Client: The site on our target, LptA from Motilimonas, combines a strand edge, whose backbone needs hydrogen-bond partners, with a sheet face that mixes greasy and polar side chains. How does a binder satisfy both?

The target sequence is: MTNLNIALLSLTLFSSQALALASDSQQPINIYADSNTVDLNSNTTTFFGNVVATQGSIKMTGDKLIGIREKTGEIMISTGNPATFYQMMDDGKPINAQAQEIRYVKATNKIILSNNAVISQLDSSYKAEKITYDISSRKIEGKKGNQQTRTVFTPAQFESKKSDKSAD

The starting design, a 79-residue minibinder, is: MSKRERVIRRAIANAAAVGAFMGALIVGGPPERLSQEFELYPLPDGRLLLRSTTTAIDKDGNERQFVMISLVDPKDDDE

This is the structural model for those sequences.
Amino acid sequence: MTNLNIALLSLTLFSSQALALASDSQQPINIYADSNTVDLNSNTTTFFGNVVATQGSIKMTGDKLIGIREKTGEIMISTGNPATFYQMMDDGKPINAQAQEIRYVKATNKIILSNNAVISQLDSSYKAEKITYDISSRKIEGKKGNQQTRTVFTPAQFESKKSDKSAD
Amino acid sequence: MSKRERVIRRAIANAAAVGAFMGALIVGGPPERLSQEFELYPLPDGRLLLRSTTTAIDKDGNERQFVMISLVDPKDDDE
């Protein structure tokens, strides 16, 4: 009896060290909010007030979170001043992001950060009016406003790391 | 039934609907099985904490879980 409990405890300790982050999608989703509603006519659920959503290492926060089921797939939208996103990557380097709006599109497995968007990892950061983060490929794309304008990089901040990154 | 009972029953019904929605979202379509559990915890100010747990089984037999914690105010319905 007690030997099985000791073995489970040891396994738990190893699991907590190895909680990187491809496994996030298999973890329970937890949502805290002050209130919530569902509208079956619009296939929408809304979580309102001090919203915190977690799944494994993923943490999203905002004033409001909307879940929408459409024929083309599911969309999750968090808004706030700012809304935030955090995820631990498999390489042990966390991603932090903030924007006024964070939109997850399940069909493409992308997070779209809009209005005052910032995404950072360790001592590197990138700011734009809109940032798309592809969860599957771990690629970051930036766009300046609603125009398809080029973003001028600051070479000193990204020089050693950006040579490996795909720009659009 | 009492106003308090109506508010609580409505909150649980809403949580069940939210859980069913989230269960289908998590598994990518209608789940093969869905089960739900609801817990109420009274707070000192007269409100209740509602914890709902939805377990959805996808077509491959994988178990996914959604947990929601929210507040229920028995006075919300009337002034």

Consultant: It pairs its third strand with that edge and lays its first helix across the face. All structures and binding changes here are computed, and none is confirmed by measurement.

Client: Binder S70, on the pairing strand, hydrogen-bonds to target N36. Would swapping the starting design for the S70->D candidate improve our hit?

Consultant: No, it is a predicted setback. No reliable bound structure emerges, so I can only suggest that a larger, charged group fits poorly here. We keep serine.

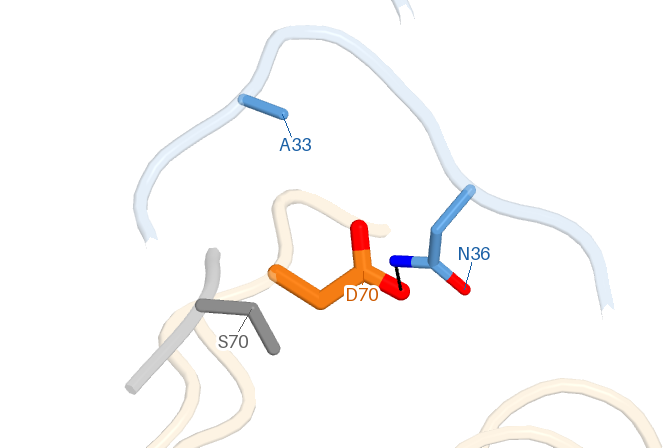
S70->D beside target A33 and N36, with the old side chain gray, the new one orange and target residues blue. The close-ups each come from a single predicted structure, whose polar contacts are dashed; a bond that most other predictions lack is treated as absent in the text.

Client: Binder F66, on the same strand, rests against target I29, I31 and F47. Is F66->W a stronger binder or a weaker one?

Consultant: A weaker one, by prediction. Its placement is uncertain, but the bulkier indole may not fit among those hydrophobic side chains. Phenylalanine stays.

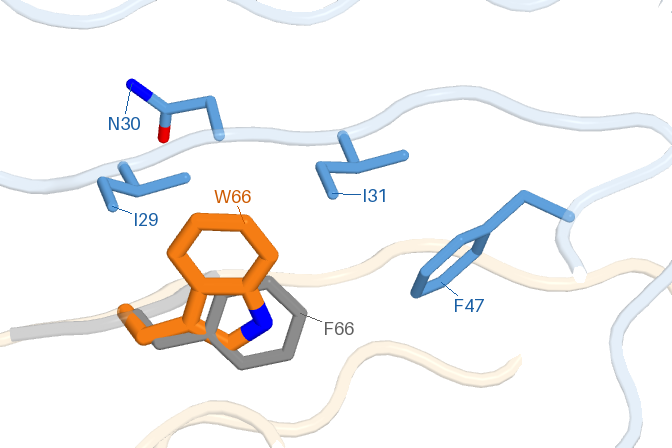
F66->W, laid onto the earlier design's pose, with target I29, N30, I31 and F47.

Client: In the helix, binder A24 only grazes target R69. Is A24->E neutral for binding?

Consultant: No, it is predicted to be beneficial. Glutamate lies against R69 and forms a salt bridge, probably supplying reach and complementary charge that alanine lacks. This candidate becomes the current lead.

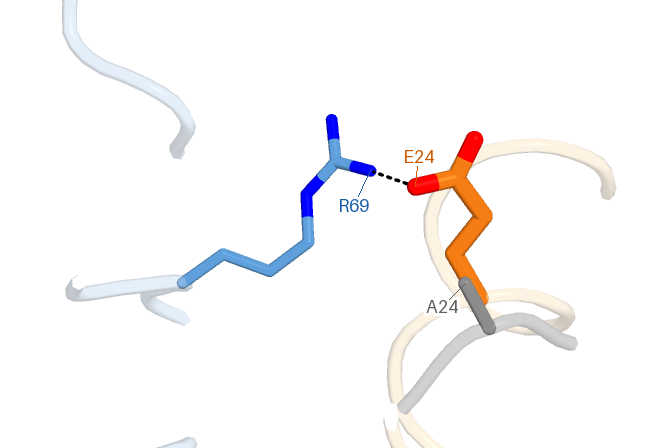
A24->E with target R69.

Client: Back to binder F66 and its hydrophobic neighbors, target I29, I31 and F47. Good or bad for binding: F66->Y?

Consultant: Bad, with a large predicted loss. There is no trustworthy pose to inspect, though burying a hydroxyl without a partner would be costly. Together with tryptophan, this suggests little tolerance for added size or polarity.

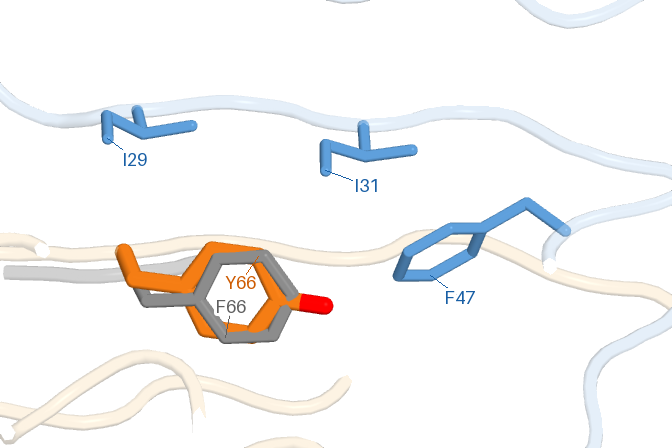
F66->Y with target I29, I31 and F47.

Client: Binder Q65 touches target P28 and pairs its backbone with target I29. Compared with the current lead, does Q65->E improve binding?

Consultant: No, predicted binding is on a par. Glutamate keeps both interactions, which presumably depend little on charge at the side chain's tip. We retain glutamine.

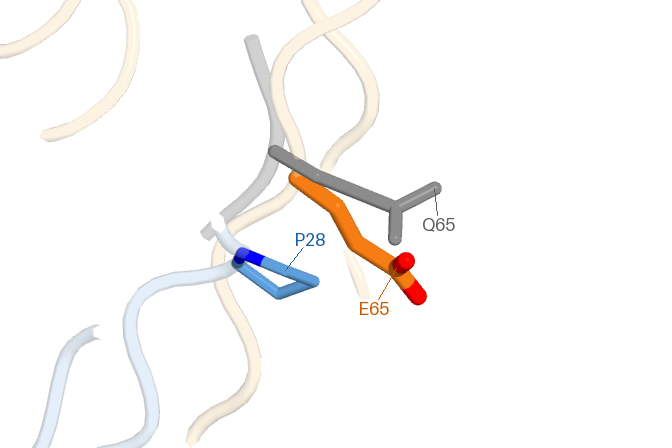
Q65->E with target P28.

Client: Binder L25, in the helix, contacts target E74 and M76, and its backbone hydrogen-bonds to target K106. How does L25->F affect affinity?

Consultant: Predicted affinity increases. Phenylalanine preserves those contacts and also reaches target I75, so the broader ring probably covers this patch more fully. The current lead now carries A24->E/L25->F.

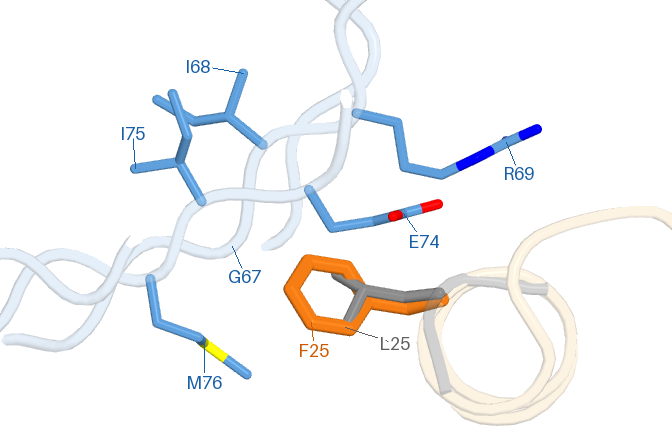
L25->F with target G67, I68, R69, E74, I75 and M76.

Client: Binder E24 has that salt bridge with target R69. Would trading the current lead for E24->Q be an improvement?

Consultant: No, the predictions show a setback. Glutamine still lies against R69 and hydrogen-bonds to it, but the salt bridge is gone. Since the side chains are similar in size, charge appears to be what matters, and glutamate stays.

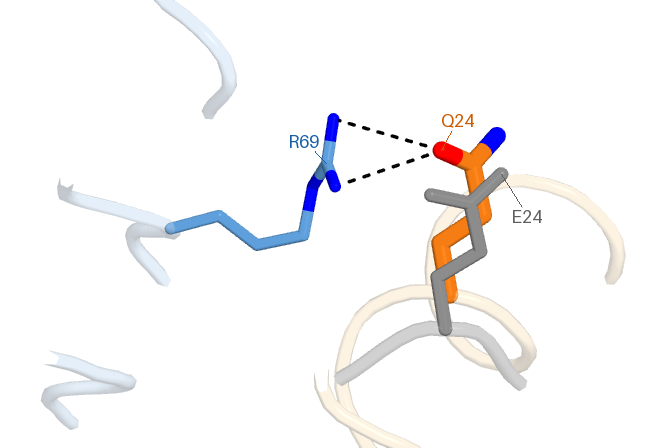
E24->Q with target R69.

Client: From the helix, binder F21 spreads over target V38, N43, T44, T45, G67, I68 and R69. Which describes F21->K, stronger or weaker?

Consultant: Weaker, as modelled. Lysine touches target V38 and L40 and hydrogen-bonds to N43, but leaves the rest of the patch. A flexible, charged chain is probably a poor substitute for a flat hydrophobic ring.

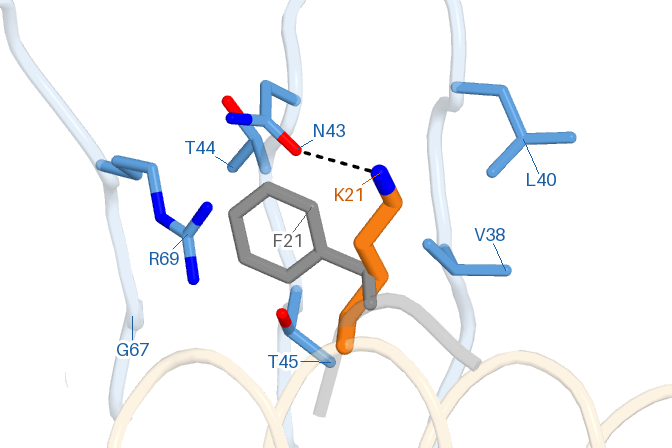
F21->K with target V38, L40, N43, T44, T45, G67 and R69.

Client: Binder N14, earlier in the helix, hydrogen-bonds to both the backbone and side chain of target N36. Is N14->L a neutral change?

Consultant: No, it is expected to be detrimental. Leucine sits against target N36, T37 and V38, and binder A17 gains contact with V38. That packing apparently cannot repay the lost hydrogen bonds, so asparagine remains.

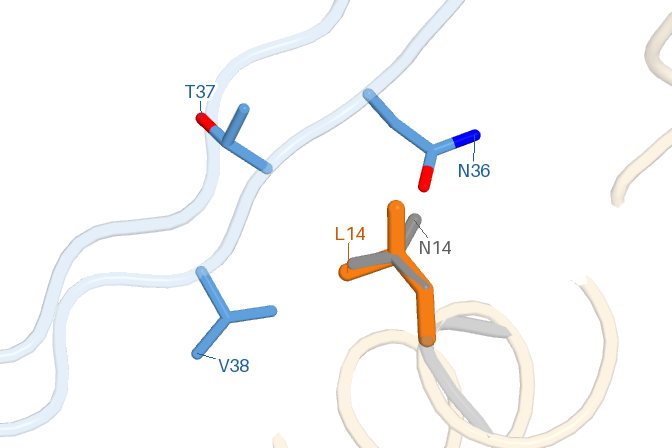
N14->L, with the old binder laid onto the new pose, beside target N36, T37 and V38.

Client: Binder I26, also helical, touches target I29, with a backbone hydrogen bond to target K106. Is I26->Y good or bad for binding?

Consultant: Neither, according to the prediction. Tyrosine keeps both interactions and adds hydrogen bonds to target Q55 and the backbone of target S25, Q26 and Q27, while binder M22 gains contact with target F47. The contacts don't explain the tie, though new hydrogen bonds may merely replace those made with water. Isoleucine stays.

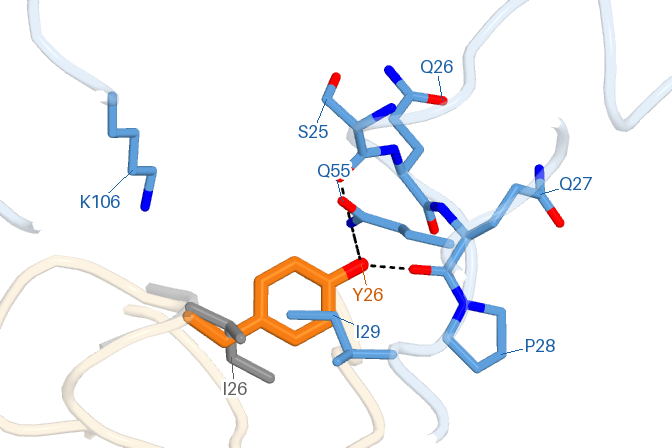
I26->Y with target S25, Q26, Q27, P28, I29, Q55 and K106.

Client: Binder F25 covers target E74, I75 and M76, and its backbone bonds to target K106. Does F25->A bind better than the current lead?

Consultant: No, predicted binding declines. Alanine touches only E74, and the backbone bonds from binder positions 25 and 26 to K106 both disappear. Like the leucine comparison, this suggests that a large side chain helps seat this part of the helix.

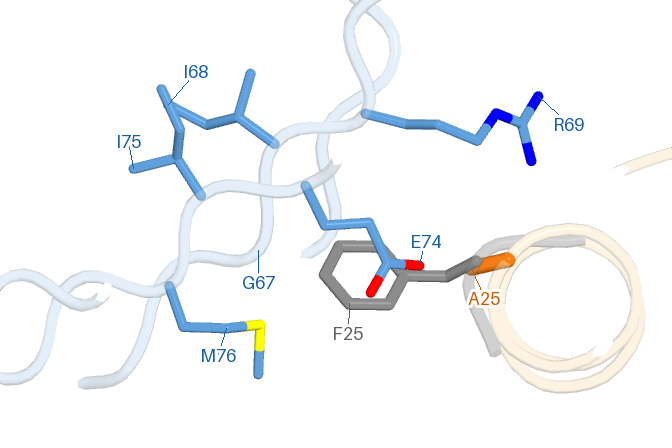
F25->A with target G67, I68, R69, E74, I75 and M76.

Client: Take binder F21 again, on its patch spanning target V38, N43 to T45 and G67 to R69. Evaluate the effect of F21->Y on affinity.

Consultant: Computed affinity decreases. Tyrosine keeps the packing except on I68 and hydrogen-bonds to the backbone of target N43, G67 and R69. The contacts alone don't account for the loss. Perhaps, as with lysine, taking a polar group out of water costs more than it returns here. We keep phenylalanine.

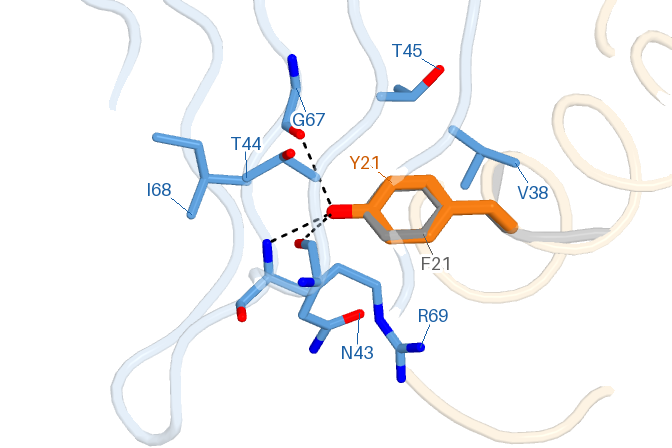
F21->Y, with the old binder laid onto the new pose, beside target V38, N43, T44, T45, G67, I68 and R69.

Client: On the strand, binder I69 pairs its backbone with target I31 and A33 and leans on target Y32. Would switching to I69->T improve our hit?

Consultant: Yes, the predicted improvement is large. Threonine makes the same contacts, and binder M22 gains one with target F47. That also appears with I26->Y, without benefit, so the contacts leave the gain unexplained. Threonine keeps the strand-friendly branching of isoleucine and may suit a partly exposed position better. It joins the current lead.

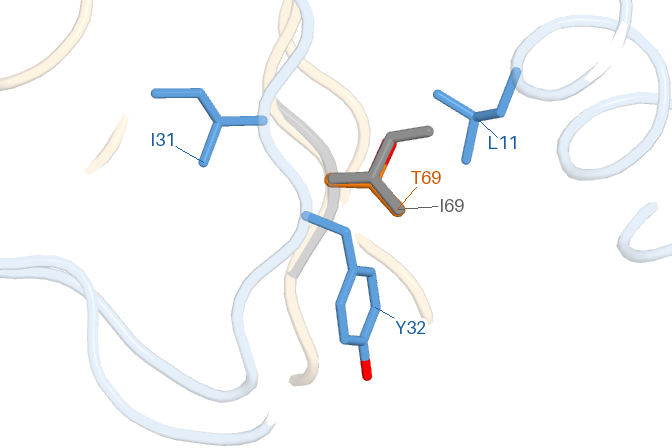
I69->T, with the old binder laid onto the new pose, beside target L11, I31 and Y32.

Client: Next door, binder S70 still hydrogen-bonds to target N36. Is S70->N stronger or weaker than the current lead?

Consultant: It is predicted to be weaker. Asparagine also bonds to N36, so the contacts offer no clear cause. Both it and aspartate are larger than serine, which hints at limited room.

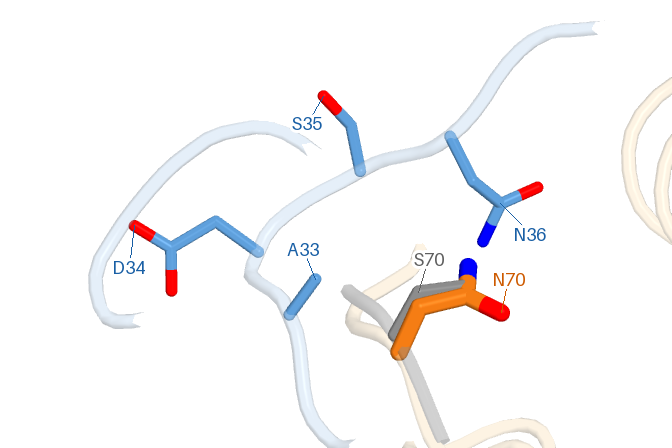
S70->N with target A33, D34, S35 and N36.

Client: Binder V18, in the helix, nestles against target N36, T37, V38 and F47. Is V18->M neutral as far as binding goes?

Consultant: No, it is strongly detrimental in the prediction. Methionine reaches target T45 but loses V38, and binder M22 loses its contact with F47. The longer chain probably disturbs how the helix sits, so valine stays.

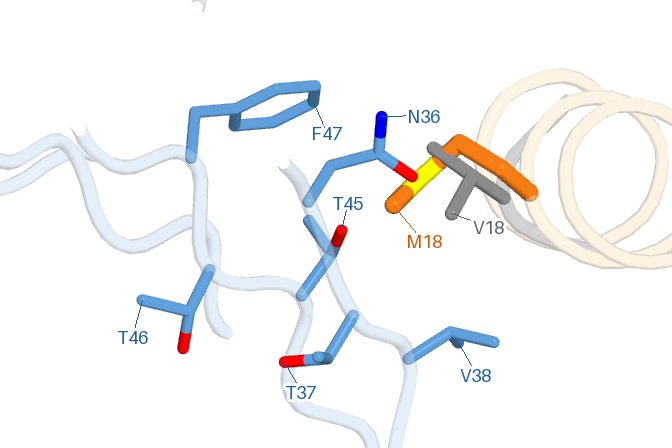
V18->M with target N36, T37, V38, T45, T46 and F47.

Client: Which design comes out best overall?

Consultant: The one carrying A24->E/L25->F/I69->T. It is predicted to bind far better than the starting design, with a confidently modelled interface.

Its sequence is: MSKRERVIRRAIANAAAVGAFMGEFIVGGPPERLSQEFELYPLPDGRLLLRSTTTAIDKDGNERQFVMTSLVDPKDDDE

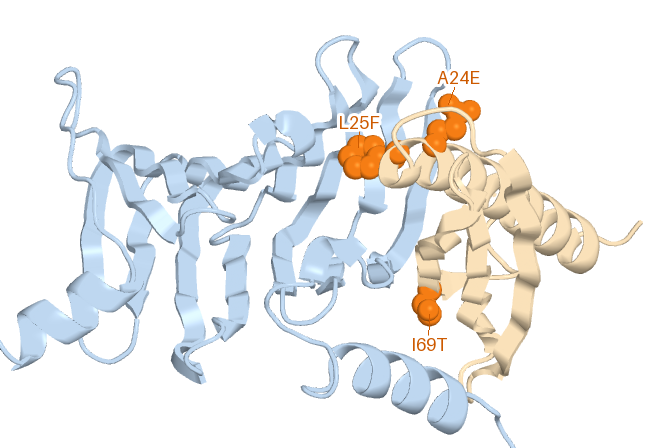
The whole final complex, with the target pale blue, the binder pale orange and side chains that differ from the start as orange spheres.

Client: So what does this target want from a binder?

Consultant: The predictions favor a strand that pairs binder positions 65, 67, 69 and 71 with target I29, I31, A33 and D34. Along it, they prefer phenylalanine at 66 against target I29, I31 and F47, threonine over isoleucine at 69, and a small serine at 70 for target N36.

On the helix, they favor asparagine at 14 to hydrogen-bond with target N36, compact valine at 18, phenylalanines at 21 and 25 to cover the sheet, and a negative charge at 24 facing target R69. Binder positions 26 and 65 each tolerate the alternative tried.

They argue against extra bulk at binder positions 18, 66 and 70, polar groups at 21 and 66, shrinking 25, and removing the hydrogen bonds at 14 or the charge at 24. Added contacts alone do not guarantee better predicted binding, so each side chain should match the size and polarity of its patch.